# Minibinder variants against GTP-dependent dephospho-CoA kinase

The starting design is a 74-residue minibinder that lays its first helix across GTP-dependent dephospho-CoA kinase from Cenarchaeum symbiosum. Nothing here is measured experimentally: both the structures and the effects on binding are computational predictions.

Target sequence: MGTLILDSMVNKEAVLREAPPGTILVTVGDVTSERISGFGMTPLLQIIDGKTRRAAHEPAGPPPDVEIIRCENPAGGISPECIETIRRALGSSSPLRLVVSGEEDLLVIPACIYAPDGAVIMYGQPGRGLVAIHVDAGIRYKAKGLLDSVS

Starting design: MAELRRAALRQLVYAVLAGEENASRPPIPVGDGIALQAYRDERDNSLRVLLRFPDGTYYVFEDGRLVERRRAAQ

This is the structural model for those sequences.
């Protein structure tokens, strides 16, 4: 099931409680990905669009072992290209950063479909906080239904 | 579904994937007069999300799947 960490309560300890060391972690959204990286964590997959203005202390380029991959995802939908890109990325043993041309928020859906059981998907809910989704068969089933419904 | 705004679509995704709401939770406005309500169906305890439009049109999703659509009467 999903967990909401209210914005005022987001910190490294709260994130680690949801995704302990060794957990496969996926982040969706520029702000979310930056916050998690700022806590010293490296997700298996970061999904960003690169459009969010960053603070003056932007990090140097990606860590040496993080590969950059790309796909196009027009607003309001979930492109087949991005679905396949995410499916492949979640089978990787090495961290990846997916830079999306278009919009990345709905890509939480394919992330939930293809992430292994026990993975945690994190994304921001504006005005609320940080959502942590613990992937299991039930979550995957719901995500598949959403993909069919919104496509 | 083409009539859903990005904000409403985002709230639907959240309600289905991250939120479990009991039936007593009040509907949430999601823009353009559209209201969203998540609840557990009493018959089978399935998670359902209802989207209601200002004209009376509504959609019901069960575990992310569209299972009911009612258009406003003419």
């Amino acid at each position: 099931m999903g967990t909401l960490i209210l914005d005022s309560m987001v910190n490294k300890e709260a994130v680690l409680r949801e995704a302990p060391p060794g957990t496969i972690l996926v982040t969706v959204g520029d702000v979310t990905s930056e916050r998690i990286s700022g806590f010293g964590m490296t997700p298996l997959l970061q999904i960003i669009d690169g459009k969010t203005r960053r603070a003056a202390h932007e990090p140097a380029g990606p860590p040496p072992d993080v590969e950059i991959i790309r796909c196009e995802n027009p607003a309001g939908g979930i492109s087949p290209e991005c679905i396949e890109t995410i499916r492949r990325a979640l089978g990787s043993s090495s961290p990846l950063r997916l830079v999306v041309s278009g919009e990345e928020d709905l890509l939480v859906i394919p992330a939930c479909i293809y992430a292994p059981d026990g993975a945690v998907i994190m994304y921001g809910q504006p005005g609320r906080g940080l959502v942590a989704i613990h992937v299991d068969a039930g979550i995957r089933y719901k995500a598949k239904g959403l993909l069919d419904s919104v496509s | 579904m083409a009539e859903l705004r990005r904000a409403a679509l985002r709230q639907l995704v959240y309600a289905v994937l991250a939120g479990e709401e009991n039936a007593s939770r009040p509907p949430i406005p999601v823009g353009d007069g559209i209201a969203l309500q998540a609840y557990r169906d009493e018959r089978d305890n399935s998670l359902r999300v209802l989207l209601r439009f200002p004209d009376g049109t509504y959609y019901v999703f069960e575990d992310g799947r569209l299972v009911e659509r009612r258009r406003a009467a003419q």

Early in the binder helix, Arg6 and Arg10 form salt bridges with target Glu103 and Asp105, respectively. Binder Leu9, Leu12, Val13, Val16 and Leu17 present a nonpolar face to a target surface that includes Leu106, Ile109, Ile133 and Leu146. Binder Tyr14 rests against target Gln125, Arg128 and Val131, while binder Ala18 and Glu20 reach the target's N-terminus.

A second patch, the hairpin from binder Phe61 to Leu66, meets the target helix running through Tyr141 to Ser149. Each variant is made from, and compared with, the best design so far, called the working design.

## 1. R6N + L12I

R6N + L12I ranks lower than the starting design, which stays in place. Binder Arg6 pairs with target Glu103, and binder Leu12 touches target Leu146. Asparagine lacks arginine's charge and reach, and isoleucine branches closer to the backbone than leucine. Either could hurt, but the variant cannot be placed reliably on the target, and the two effects cannot be separated.

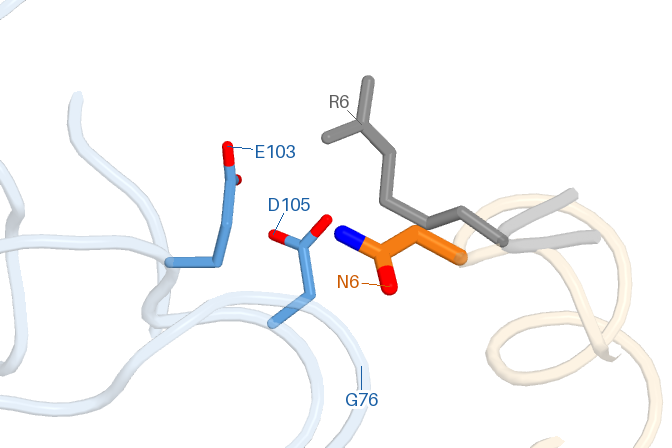
R6N near target Gly76, Glu103 and Asp105, with the old side chain in gray, the new one in orange and target residues in blue. Throughout, dashed lines are the polar contacts of just the one model drawn; the description keeps to bonds found in a majority of the models.

## 2. V16Y

With V16Y, predicted affinity falls sharply, and the change is dropped. Binder Val16 fits against target Lys142 and Leu146, whereas the tyrosine variant has no dependable bound structure. A large aromatic ring probably needs more room than this spot against the target helix offers.

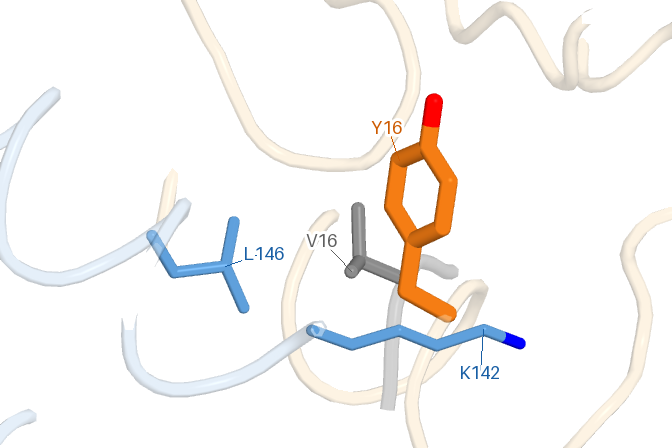
V16Y beside target Lys142 and Leu146.

## 3. A18T + E20D

A18T + E20D is a better predicted binder and becomes the working design. Binder Thr18 keeps alanine's contact with target Gly2, while the shorter Asp20 gives up glutamate's contact with target Met1. Binder Leu17 gains a backbone-to-backbone hydrogen bond with target Gly2, though it loses packing against target Lys142 and Ala143. The end of the helix may settle more favorably, but neither change can take the credit alone.

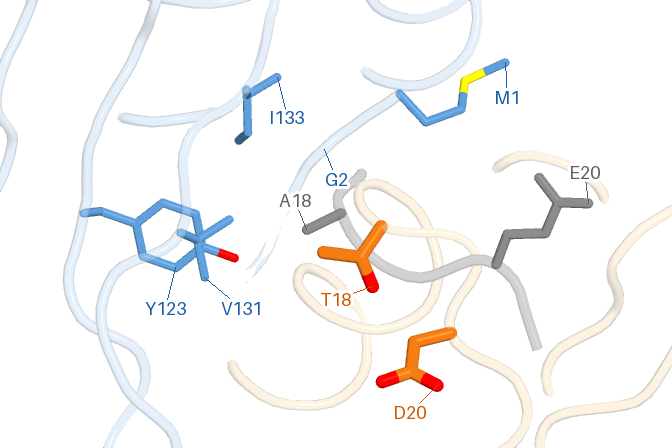
A18T + E20D with target Met1, Gly2, Tyr123, Val131 and Ile133.

## 4. L12M

L12M ranks far lower, so leucine stays. Binder Leu12 lies against target Leu146, and with methionine no trustworthy placement emerges. Both side chains are nonpolar, which suggests that leucine's particular shape matters as well as its hydrophobicity.

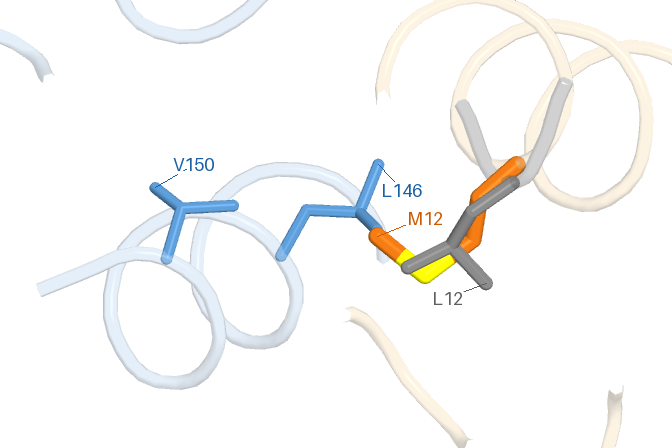
L12M near target Leu146 and Val150.

## 5. V13I + L51F

V13I + L51F leaves predicted affinity about level and is not adopted. Binder Ile13 retains valine's contact with target Ile109 and also reaches target Leu146. Binder position 51, in the third strand, makes no lasting target contact as either residue. Elsewhere, binder Tyr14 gains a hydrogen bond to target Arg128, but binder Leu9 leaves target Leu106. Such gains and losses may cancel.

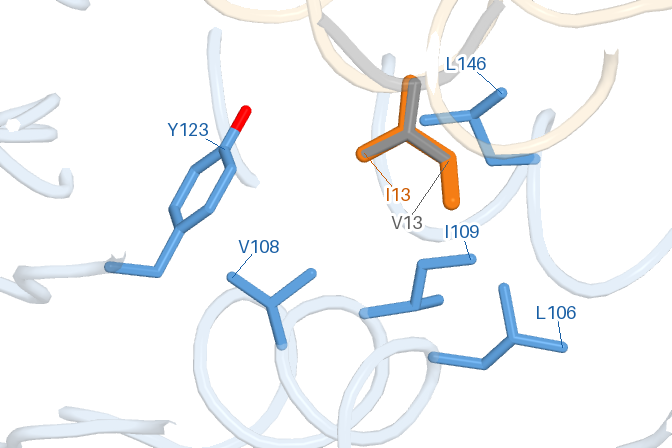
V13I among target Leu106, Val108, Ile109, Tyr123 and Leu146.

## 6. Q11S + L17S

Q11S + L17S makes a much poorer predicted binder and is set aside. In the working design, binder Gln11 only grazes target Gln125 and Arg128, while binder Leu17 nestles against target Ile133 and Leu146. The variant yields no reliable complex. Putting small, polar serine at a nonpolar contact seems the likelier cause, although this pair does not isolate it.

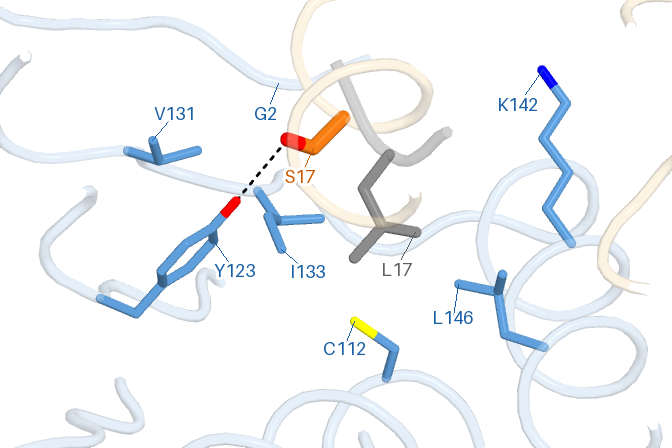
L17S with nearby target residues, including Cys112, Ile133 and Leu146.

## 7. Q11E

Q11E raises predicted affinity and joins the working design. Where glutamine only brushes the surface, binder Glu11 forms a hydrogen bond with target Gln125 and a salt bridge with target Arg128. Glutamate is nearly the same size as glutamine, so the gain plausibly comes from placing a negative charge beside the target's arginine.

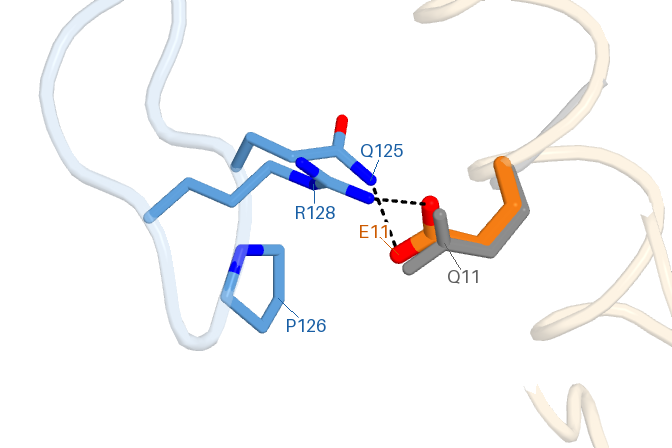
Q11E facing target Gln125, Pro126 and Arg128.

## 8. V13I

On its own, V13I ranks lower, and valine is retained. In the present working design, binder Val13 already touches both target Ile109 and Leu146, so isoleucine adds no partner. Binder Arg6 loses packing against target Glu103, while binder Asp20 and Glu21 gain salt bridges to target Arg128. These mixed shifts do not clearly explain the decline.

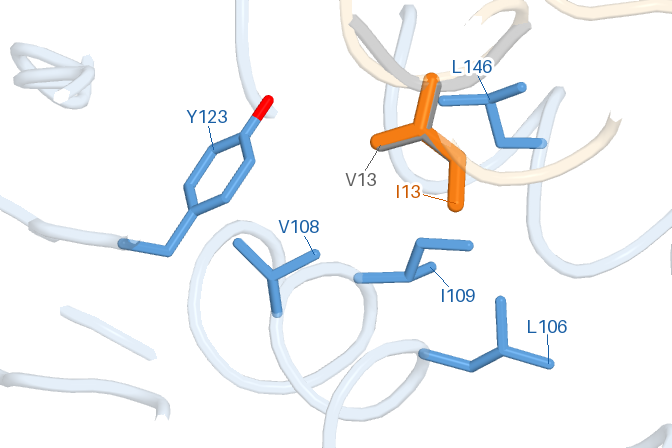
V13I surrounded by target Leu106, Val108, Ile109, Tyr123 and Leu146.

## 9. L17N

After L17N, predicted affinity falls steeply, and the working design stands. Binder Leu17 contacts target Ile133 and Leu146 through its side chain and target Gly2 through its backbone. The asparagine variant cannot be positioned with confidence. A polar amide probably pays to shed water in this nonpolar site and gets little back, a reading that also fits the serine in variant 6.

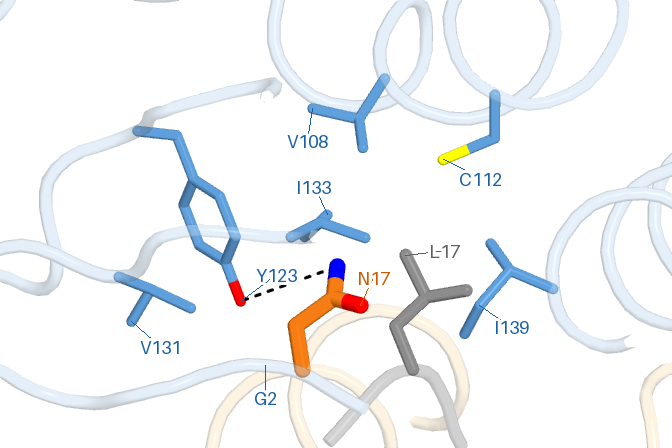
L17N amid target residues including Val108, Tyr123, Ile133 and Ile139.

## 10. L12M + R25S

L12M + R25S is a far poorer predicted binder and is discarded. Binder Met12 touches target Leu146, as leucine does, and binder loop position 25 has no stable target partner before or after. Packing is lost between binder Arg6 and target Glu103, and between binder Asp63 and target Tyr141, although other contacts appear. Variant 4 makes methionine the main suspect: keeping a contact need not mean keeping the fit.

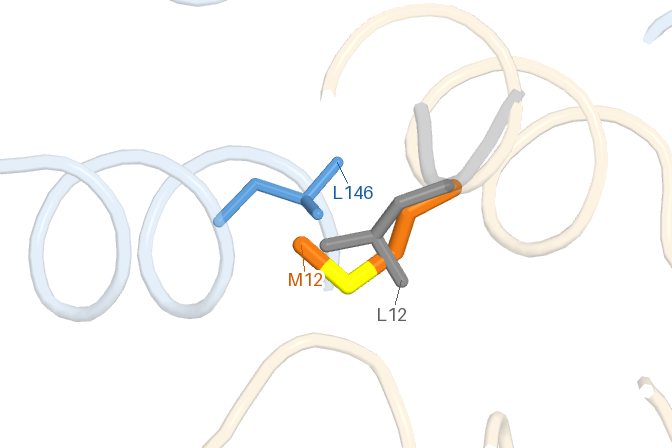
L12M next to target Leu146.

## 11. V16Y

V16Y, now made on the updated working design, again ranks far lower and is rejected. Valine's contacts with target Lys142 and Leu146 give way to a complex too uncertain to interpret. The changes adopted since variant 2 do not rescue tyrosine, consistent with a local shortage of space.

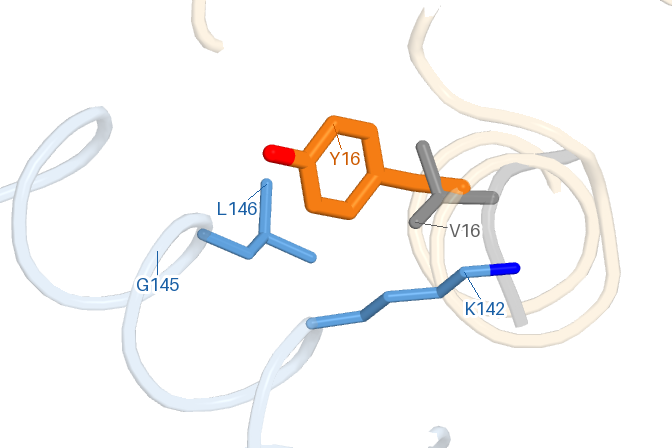
V16Y alongside target Lys142, Gly145 and Leu146.

## 12. V13I + R25G

V13I + R25G roughly ties with the working design, which is kept. Binder Ile13 meets target Ile109 and Leu146 just as valine does, and neither residue at binder position 25 steadily engages the target. Isoleucine has now been neutral in two pairs and unfavorable alone, so its extra carbon appears to offer no advantage. The contacts leave unclear why the pairs fare better.

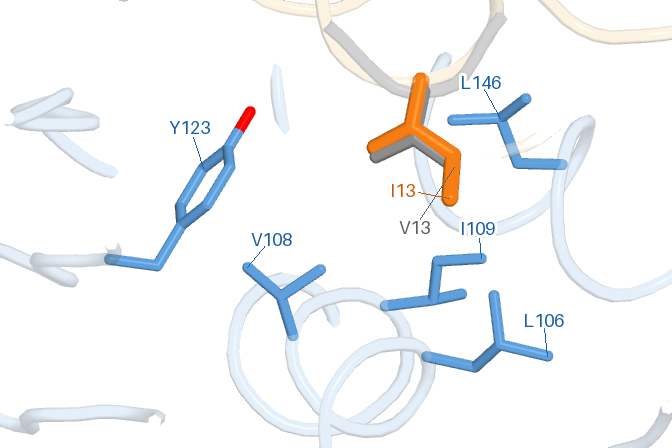
V13I with target Leu106, Val108, Ile109, Tyr123 and Leu146.

## 13. E11A

E11A lowers predicted affinity, so glutamate stays. Alanine at binder position 11 loses the hydrogen bond to target Gln125 and the salt bridge to target Arg128, keeping only a glancing contact with the former. Together with variant 7, this supports the idea that the carboxylate itself is useful, since both neutral glutamine and small alanine do worse.

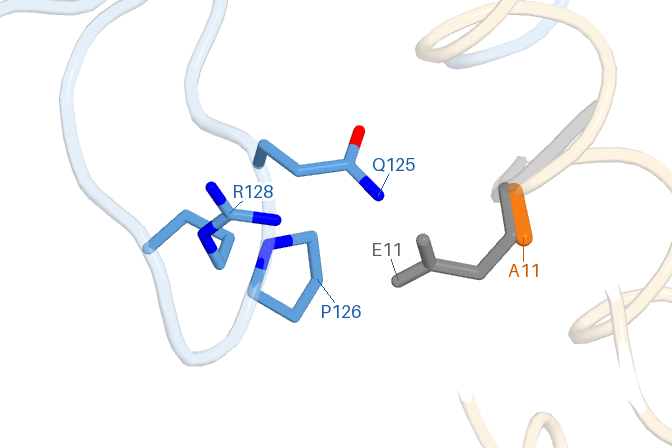
E11A opposite target Gln125, Pro126 and Arg128.

## 14. R6K + L12A

R6K + L12A ranks far below the working design and is not kept. Binder Arg6 bridges to both target Glu103 and Asp105, and binder Leu12 covers target Leu146. Lysine preserves the charge but lacks arginine's broad hydrogen-bonding group, while alanine removes most of a nonpolar side chain. With both changed together and no credible bound arrangement, the loss cannot be assigned to either.

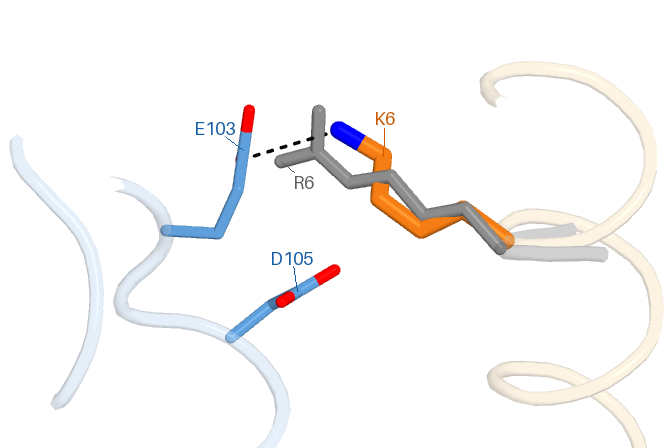
R6K beside target Glu103 and Asp105.

## 15. P26R + D63N

With P26R + D63N, predicted affinity is essentially unchanged, and neither change is carried forward. Binder position 26 has no persistent target contact as proline or arginine. Binder Asn63 keeps aspartate's contact with target Tyr141 but loses the one with target Lys142, while binder Asp20 gains a salt bridge to target Arg128. The charge at binder position 63 seems dispensable, at least in this pairing.

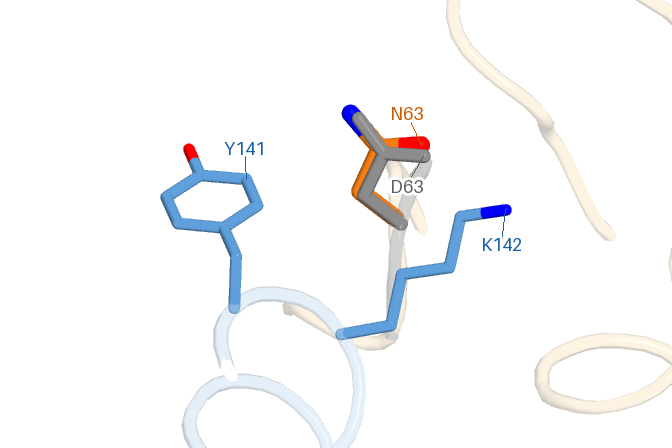
D63N near target Tyr141 and Lys142.

## 16. L66N

L66N ranks slightly higher and enters the working design. Binder residue 66, in the fifth strand, hydrogen bonds to target Ser149 through its backbone both before and after the change. The contacts therefore do not explain the small gain, though a polar side chain may suit a position where leucine has no nonpolar target partner.

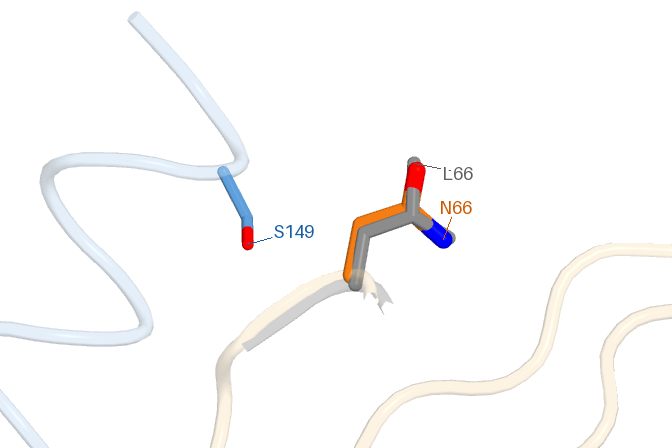
L66N next to target Ser149.

## 17. F61L

F61L gives a much poorer predicted binder, and phenylalanine is retained. Binder Phe61 leans on target Ser149, a contact that leucine does not sustain. Nearby, binder Gly64 loses its backbone hydrogen bond to target Ser149, and binder Arg65 loses both its hydrogen bond and its packing with target Tyr141. The aromatic ring may brace the whole hairpin against the target helix.

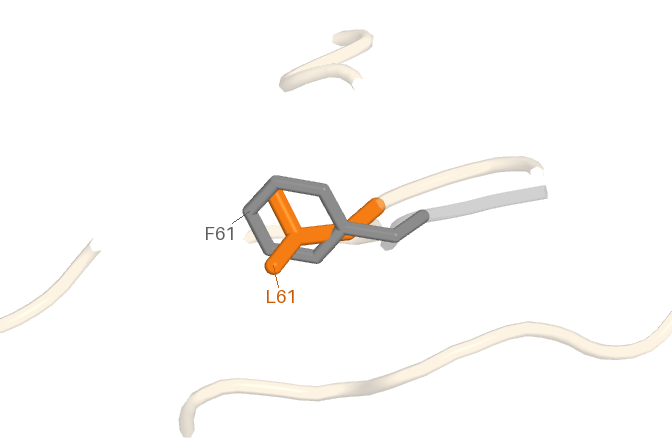
F61L, with the old binder laid onto the new pose and no target residue close enough to draw.

## 18. I34T

With I34T, predicted affinity falls a long way, and the change is dropped. Binder position 34, in the second strand, has no regular contact with the target in either form, yet the binder shifts. Its Leu9 and Leu12 come away from target Leu106 and Leu146, while new polar contacts form early in its helix. Isoleucine may support the binder's own fold and so help hold the helix in position.

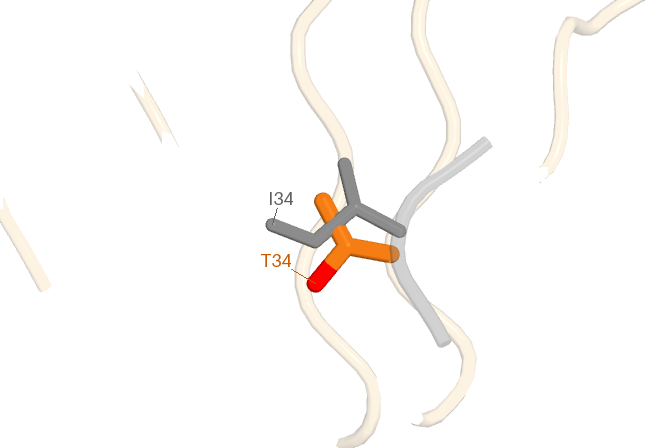
I34T, with the old binder superimposed on the new pose and no target residue within drawing range.

## 19. T18H + R65S

T18H + R65S ranks much lower, leaving the working design as it is. Binder Thr18 sits against target Gly2, while binder Arg65 lies along target Tyr141 and Gly145 and hydrogen bonds to that tyrosine's backbone. Histidine could crowd the first site, and serine is probably too short for the second. No convincing placement emerges, and either or both changes could be responsible.

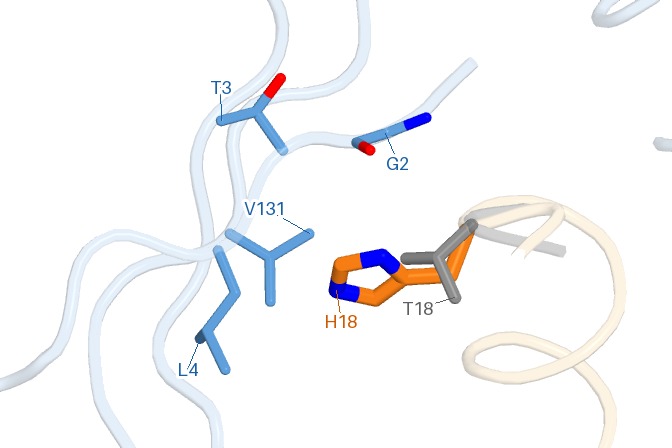
T18H near target Gly2, Thr3, Leu4 and Val131.

## The final design

The best design overall carries Q11E + A18T + E20D + L66N. It is a far better predicted binder than the starting design, and its interface is modelled with moderate confidence.

Final design: MAELRRAALRELVYAVLTGDENASRPPIPVGDGIALQAYRDERDNSLRVLLRFPDGTYYVFEDGRNVERRRAAQ

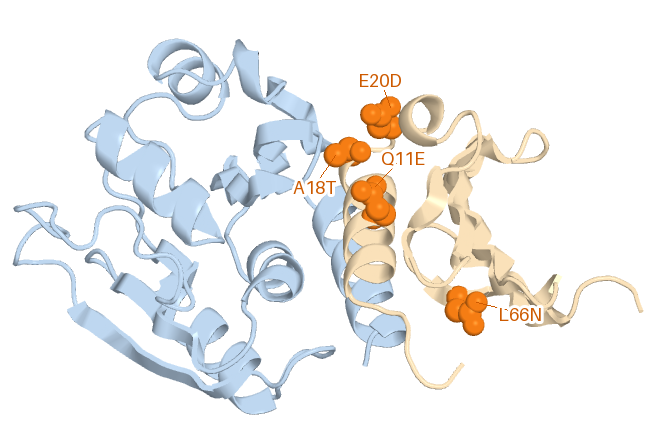
The whole final complex, with the target in pale blue, the binder in pale orange and the side chains that differ from the start as orange spheres.

## What this target wants from a binder

The predictions favor a helix with a closely fitted aliphatic face over target Leu106, Ile109, Ile133 and Leu146. On the binder, that means leucine at positions 12 and 17 and compact valine at 13 and 16. Binder Leu9 and Tyr14 also line the interface, but no variant tests them.

Around that face, the models favor complementary charges. The clearest case is binder Glu11, opposite target Gln125 and Arg128. Binder Arg6 and Arg10 meet the target's acidic Glu103 and Asp105 patch, although no variant isolates their contributions. Near the target's N-terminus, binder Thr18 and Asp20 are favored as a pair.

At the hairpin, the favored binder keeps aromatic Phe61, backbone hydrogen bonds to target Ser149 and, less certainly, the long side chain of its Arg65. Asparagine at binder position 66 adds a slight predicted benefit.

The predictions argue against a bulky ring at binder position 16, a polar residue at 17, methionine at 12 and leucine at 61. Isoleucine at 13 brings no gain. They also favor keeping binder Ile34, where a change away from the interface is enough to shift the modelled complex.